Shaping a minibinder against a Nocardioides immunity protein

The surface covered by the binder is a patch of helices and loops, with acidic side chains set among greasy ones. It belongs to a contact-dependent growth inhibition system immunity protein from Nocardioides, possibly a single domain of it.

Target: MPTLSEFVAGFLHQDWPDDFATVDDVAREYLALEPHKASTLARDVRTLLDGDHSEDDLRRILEGLGSQYWPPGDGITHREYLQGLLRIAETGGPASRE

Starting binder, 87 residues: ELEVKLLKLKKKGNRLILYLRVKGLLVRFSINLKTGSIEKPQPPNPKDRELLRSIENKYKKKHKQFKNEEEMEKVALEIGEEFLKLQ

Folding the sequences together gives this model.
């Protein structure tokens, strides 16, 4: 999962709230800066979602990749976050907000 | 093509937040515009943090308050080039 690993390690670091207004903005800006990575990000996220993973499995995987984002703090599950991230990656970023 | 690319530059108060692509490596940090300190480098690779601390010492000794965005971008690219030299 090279693209997902790059994204969470580089953009969902411990200080991401200083740099971005919302967690969705983090993904949108990443893909605005690196639009050619949208398809591989979607593939990596889909691989996680299609796996037989519990919420604790998804938490451990994301933390192991270096993510410092805590989805329950926004009232969502790790799976719900990944589903939202997949939607953003499949729409190529900023244009998804019509 | 440039080996250092400035991806994002955002001023937030006295902090200059930078995202750079250095030869395929994504690097994020901030500069305290009053002190010249390089802060909160990401990813949190200990080797990269040591390199940025070395660069920080260089810029702290030459510190001056940046006057505009163009000057800030120049310094950001210089830091990226220094980071590239130490790879």
């Amino acid at each position: 999962m090279p693209t997902l690993s790059e994204f969470v390690a580089g953009f969902l670091h411990q200080d991401w709230p200083d740099d971005f207004a919302t967690v969705d903005d983090v993904a949108r800006e990443y893909l605005a800066l690196e639009p050619h990575k949208a398809s591989t990000l979607a593939r990596d996220v889909r691989t996680l979602l299609d796996g037989d993973h519990s919420e604790d499995d998804l938490r451990r995987i994301l933390e192991g990749l270096g993510s410092q984002y805590w989805p329950p703090g926004d009232g969502i599950t790790h799976r719900e976050y990944l589903q939202g991230l997949l939607r953003i990656a499949e729409t190529g970023g900023p244009a998804s907000r019509e | 093509e440039l080996e250092v690319k400035l991806l994002k530059l955002k001023k937030k108060g006295n902090r200059l937040i930078l995202y750079l692509r250095v030869k395929g490596l994504l690097v994020r940090f901030s500069i305290n515009l009053k002190t010249g300190s390089i802060e909160k480098p990401q990813p949190p690779n200990p080797k990269d943090r040591e390199l940025l601390r070395s660069i920080e010492n260089k810029y702290k000794k030459k510190h001056k308050q940046f006057k505009n965005e163009e000057e800030m971008e120049k310094v950001a690219l210089e830091i990226g080039e220094e980071f590239l030299k130490l790879q």

Every structure and outcome here comes from computation, and none has been confirmed by experiment. Mutations are always in the binder, and each design is built from and compared with the working design, the best so far. The starting binder has no reliably predicted position on the target.

Problem. Are Q42H and E69V together predicted to be deleterious to binding?

Solution. No, they are predicted to be advantageous, and this becomes the working design. The binder now takes up a defined position. Its loop residue H42 rests against target H13 and Q14 and hydrogen-bonds to target D15, while V69, in the second helix, makes no lasting contact. Histidine, both a ring and a hydrogen-bond donor, seems the likelier contributor, though neither mutation is tried alone.

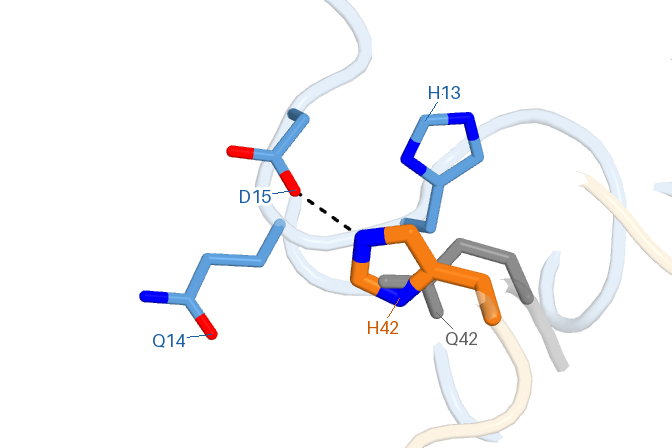
Q42H beside target H13, Q14 and D15, with the old side chain gray, the new one orange and target residues blue. The close-ups each come from a single predicted structure, whose polar contacts are dashed; the description keeps to bonds found in a majority of the models.

Problem. Does L7K make the modelled association less stable?

Solution. Yes, the modelled association weakens, and the mutation is dropped. L7, on the binder's first strand, only grazes target L33 and E34, yet with lysine the binder has no dependable placement. Perhaps leucine supports the strand or offers L33 a greasy partner that a charged side chain cannot replace.

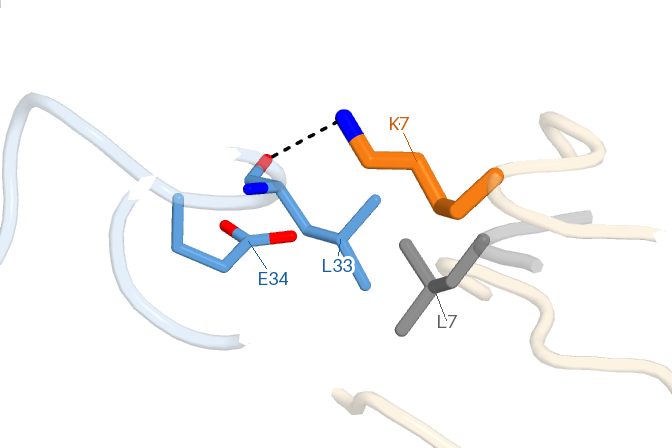
L7K near target L33 and E34.

Problem. What is the expected effect of L7K combined with P46R?

Solution. The pair is expected to diminish binding and is set aside. P46, in the binder's first helix, has no regular target partner, and the variant again cannot be placed reliably. Since L7K does this alone, we learn only that R46 does not rescue it.

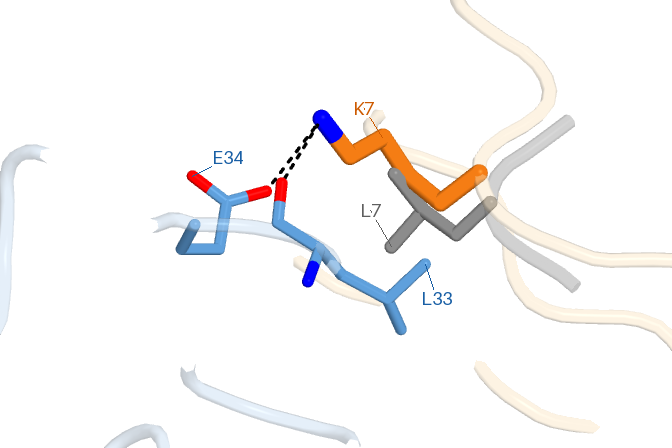
L7K, from the double mutant, near target L33 and E34.

Problem. Is P43V predicted to harm binding?

Solution. No, it is predicted to help, and it is kept. Neither side chain at this loop position holds a target contact, but other binder residues adjust. L7 settles against target L33, P44 meets target A9, and H42 trades its hydrogen bond with target D15 for one to the A9 backbone. Binder R21 loses a salt bridge to target E6. Removing proline's backbone constraint may let the loop fit better.

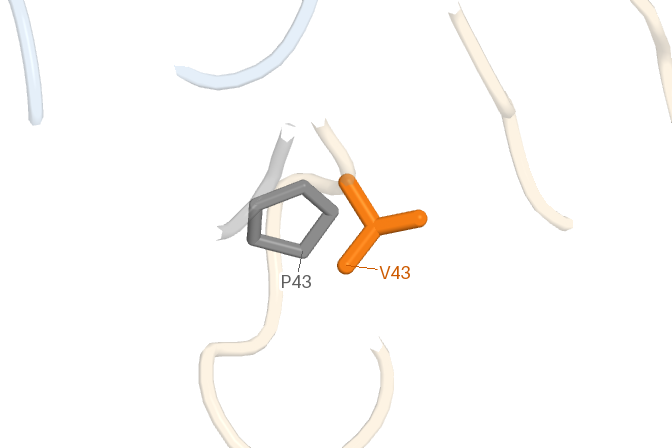
P43V, with no target residue close enough to draw.

Problem. Do Y19F, R21M and R28E destabilize the modelled complex?

Solution. Yes, the modelled complex is far less stable, with no trustworthy placement, and all are discarded. In the working design, Y19 on the second strand lies against target F11, D19 and F20 and hydrogen-bonds to H13 and D19. Binder R21 forms a salt bridge with target E34, and R28, on the third strand, forms one with target D19 while touching H13. Losing a hydroxyl and two positive charges, and adding an acid, plausibly suits this acidic surface poorly, but the blame cannot be divided.

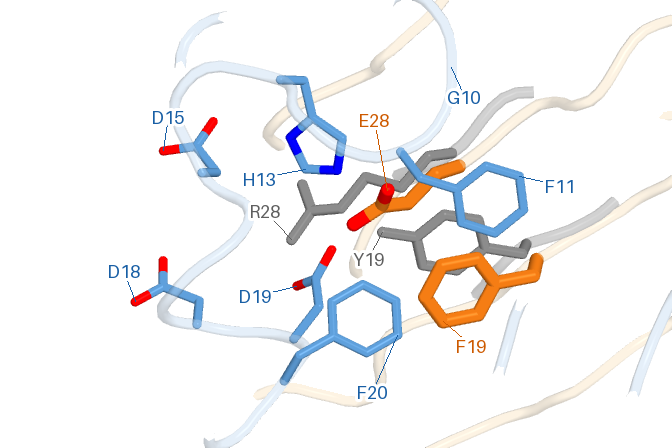
Y19F and R28E laid onto the earlier design's pose, near target F11, H13, D19 and F20.

Problem. What should we expect from P41G, P44T and K62S?

Solution. Binding is expected to improve, and all three loop mutations carry forward. Where P44 touched target A9, T44 fits against target E6 and F11; positions 41 and 62 stay clear of the target. The whole binder shifts. Its Y19 gives up contacts with target H13 and D19 and gains L33, while its R15 exchanges a salt bridge with target D18 for packing and a backbone hydrogen bond there. Replacing two prolines may allow this reseating, though no mutation is isolated.

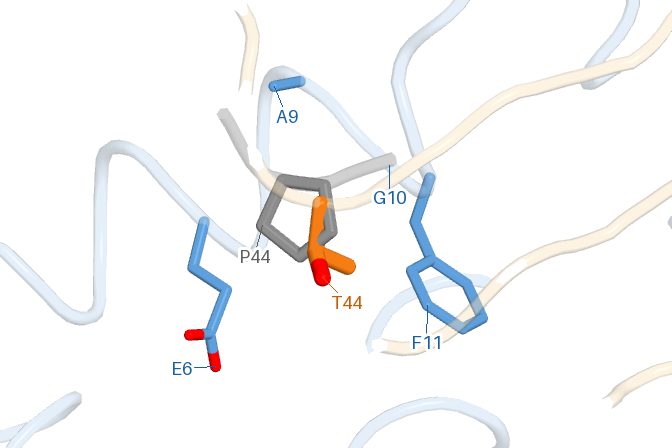
P44T near target E6, A9, G10 and F11, with the old binder laid onto the new pose.

Problem. Are L6K, H42L and T44R deleterious to predicted binding?

Solution. Yes, predicted binding suffers severely, and the working design stands. Binder H42 now sits against target H13 and hydrogen-bonds to it and D15, bonds a leucine side chain cannot make. Arginine may be too large for T44's place by target E6 and F11. L6, on the first strand, has no lasting target contact, but lysine there could disturb the fold. The variant finds no convincing position.

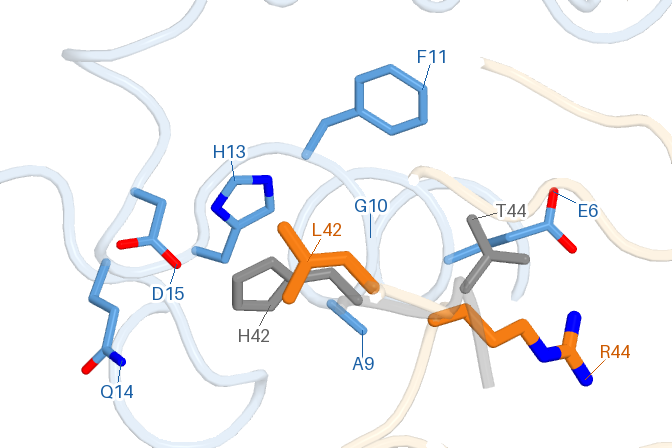
T44R and H42L laid onto the earlier design's pose, near target E6, F11, H13 and D15.

Problem. Do R21K, K40R and T44M make the computed association less stable?

Solution. Yes, much less stable in the computation, and none is kept. Binder R21 reaches both target E34 and the backbone of L33, while the loop residue K40 lies along target D15 and pairs with D18. Both swaps preserve charge, yet the binder's placement becomes uncertain. Reach and hydrogen-bond geometry may matter, or methionine may crowd T44's spot beside target E6 and F11.

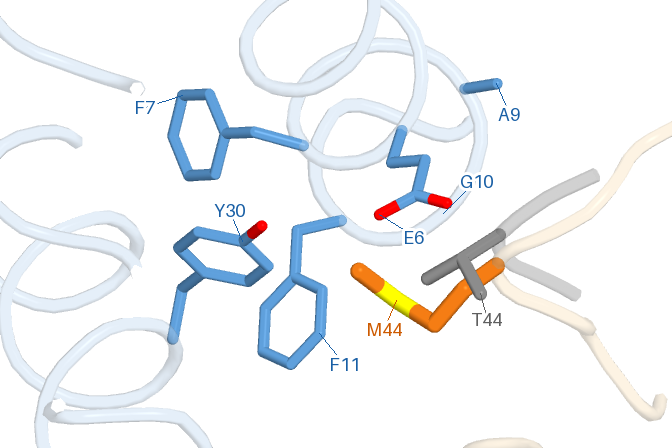
T44M among target E6, F7, A9, G10, F11 and Y30.

Problem. How are V43A, S54K and G80M expected to affect binding?

Solution. They are expected to diminish it greatly and are dropped. Binder V43 now brushes target A9 and G10, which alanine does not, and helix positions 54 and 80 stay off the target. Binder R15 and Y19 revert to their earlier contacts, with Y19 leaving target L33 for H13 and D19. This suggests that the reseating is partly undone, but the contacts do not explain so large a loss.

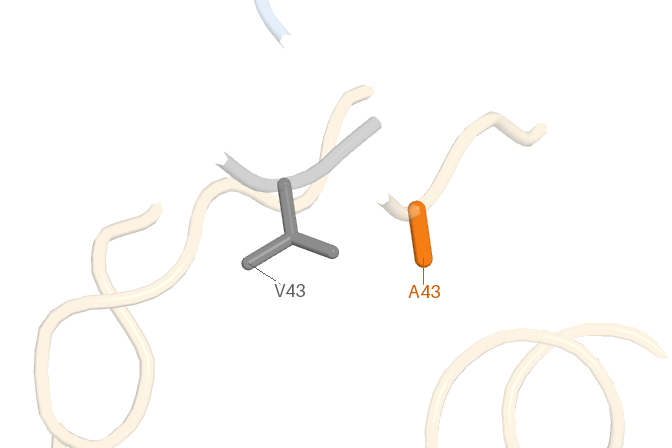
V43A, with no target residue near enough to show.

Problem. Are K8Q, R21L and K40Y predicted to be deleterious?

Solution. Yes, strongly so in the prediction, and they are discarded. K8, on the binder's first strand, lies across target E29 and L33 and forms a salt bridge with E29. Binder R21 and K40 pair with target E34 and D18. Each mutation removes a positive partner from a target acid, which together probably explains why no reliable placement remains.

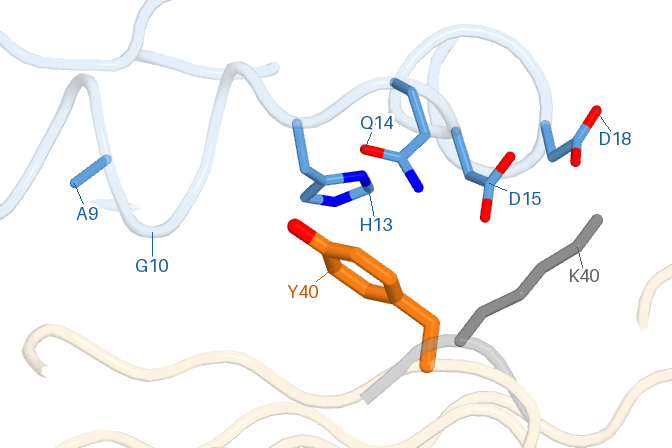
K40Y near target H13, Q14, D15 and D18.

Problem. Do K10T and K12E lower the predicted stability of the complex?

Solution. Yes, predicted stability falls sharply, so neither stays. On the first strand, binder K10 skims target D19, F20 and E29, while K12 leans on D19 and hydrogen-bonds to the backbone of D18 and D19. Glutamate cannot donate those bonds and would face negative charges, a likely reason that the variant has no settled position, although K10T may contribute.

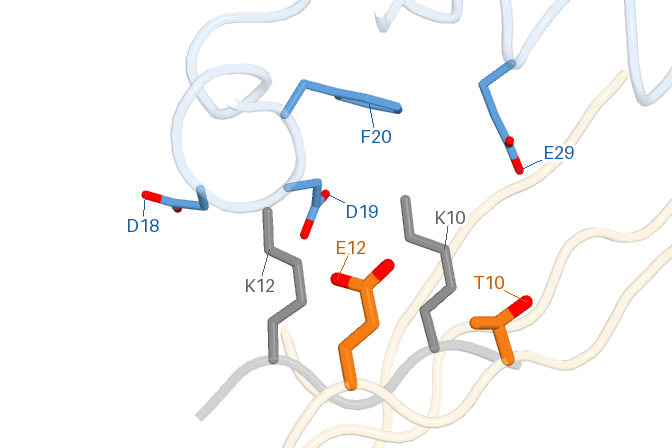
K12E and K10T near target D18, D19, F20 and E29.

Problem. What is the expected effect of E1S, P46R and Q65P?

Solution. They are expected to enhance binding and join the working design. Binder P46 touches only target A9. R46 keeps that contact, extends to target L65 and hydrogen-bonds to the backbone of G64, as its long stem and polar tip allow. Loop positions 1 and 65 of the binder remain off the interface. R46 is thus the likeliest contributor, now with L7 intact and the neighboring loop remodelled.

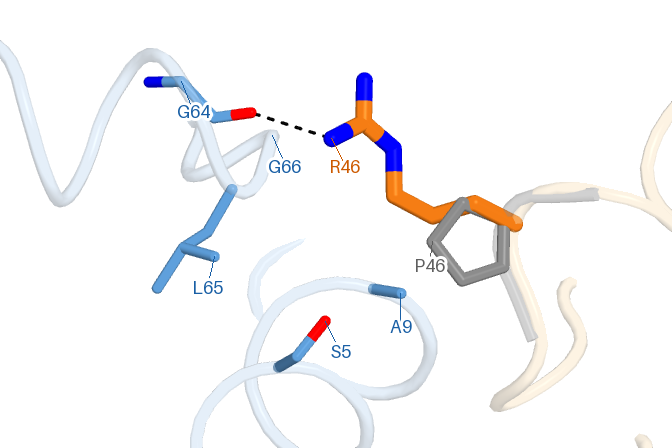
P46R near target S5, A9, G64, L65 and G66.

Problem. Are K40R, R46A and R49W harmful to modelled binding?

Solution. Yes, modelled binding declines, and they are left behind. Binder R40 touches target Q14 and pairs with D15 instead of D18. A46 is too short for target G64 and L65 and scarcely reaches A9, and W49, in the same helix, loses R49's faint contact with A9. Gains by binder K8 at target L33 and binder Y19 at target E29 apparently do not compensate.

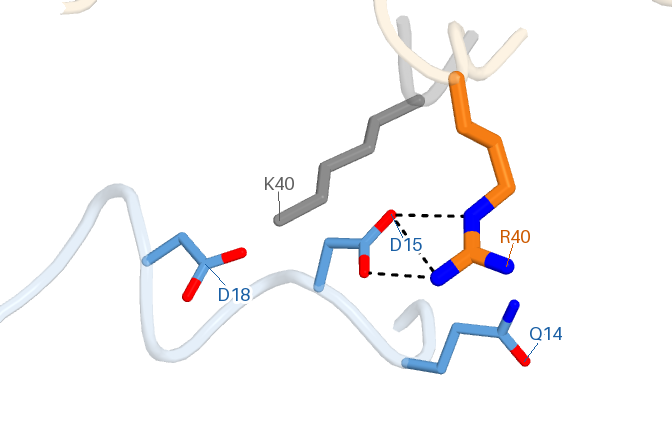
K40R beside target Q14, D15 and D18.

Problem. Do R28S and H63F make the modelled association less stable?

Solution. No, modelled stability is about the same, and the working design is unchanged. Serine gives up binder R28's salt bridge with target D19, while loop position 63 has no target partner either way. That bridge seems dispensable, perhaps because other binder residues also engage D19, unless F63 masks a change.

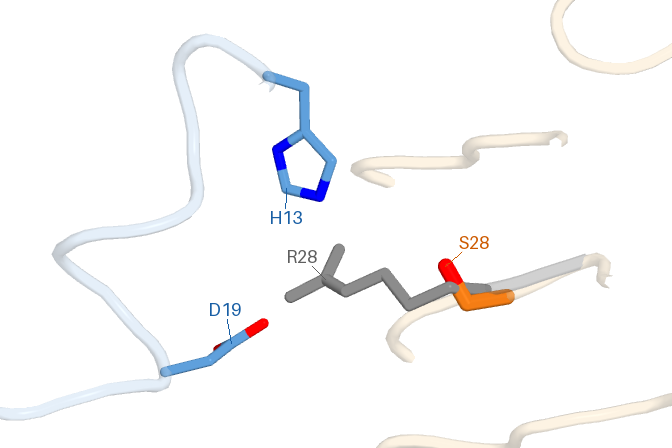
R28S near target H13 and D19.

Problem. What effect should Y19F and R21H have on binding?

Solution. They are expected to diminish it and are not adopted. Binder F19 keeps tyrosine's contacts with target F11 and L33. The shorter, mostly neutral H21 touches and hydrogen-bonds to target E34, but loses arginine's salt bridge and its bond to the L33 backbone. The contacts point to position 21, without clearing Y19F.

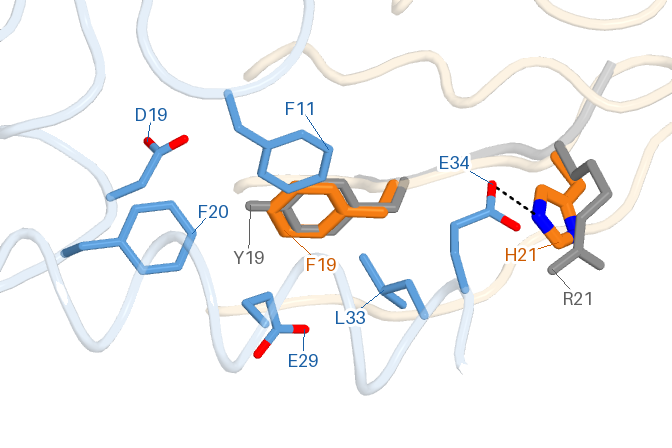
Y19F and R21H near target F11, D19, L33 and E34.

Problem. Are K5S and R28S predicted to be deleterious to binding?

Solution. No, they are predicted to be advantageous, and both are kept. Binder position 28 again loses its bridge to target D19, and position 5, on the first strand, has no lasting contact before or after. Comparison with the neutral R28S and H63F pair hints that K5S helps, but the contacts do not show how.

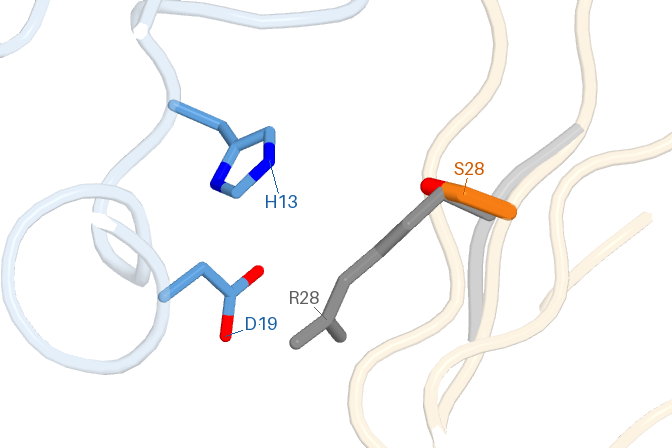
R28S, from the design with K5S, near target H13 and D19.

That design is the best overall, with a confidently modelled interface and far better predicted binding than the start. It carries E1S, K5S, P41G, Q42H, P43V, P44T, P46R, K62S, Q65P and E69V.

Final binder: SLEVSLLKLKKKGNRLILYLRVKGLLVSFSINLKTGSIEKGHVTNRKDRELLRSIENKYKKSHKPFKNVEEMEKVALEIGEEFLKLQ

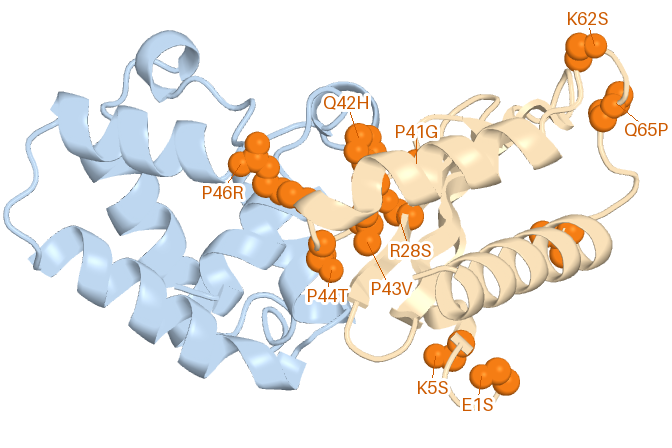
The whole final complex, with the target pale blue, the binder pale orange and side chains that differ from the start as orange spheres.

The predictions favor a binder that meets this target's acids with positive, hydrogen-bonding side chains: K8 for target E29, R21 for E34 and the L33 backbone, K40 for D18, and K10, K12 and R15 around D18 and D19. They also favor hydrophobic cover, with binder L7, Y19 and L26 against target L33, the latter two also against F11, and I17 alongside D19. In the binder's loop they favor histidine at 42 for target H13 and D15, valine rather than proline at 43, and a compact threonine at 44 against target E6, G10 and F11. Just beyond, a long arginine at 46 reaches target A9, G64 and L65.

The models argue against lysine at binder position 7. Less firmly, since these mutations come in groups, they argue against acids facing target D18 and D19, long side chains at 44, and replacing R21, K40, H42 or R46. Not every salt bridge is needed, however, as the favored design does without the one from binder position 28.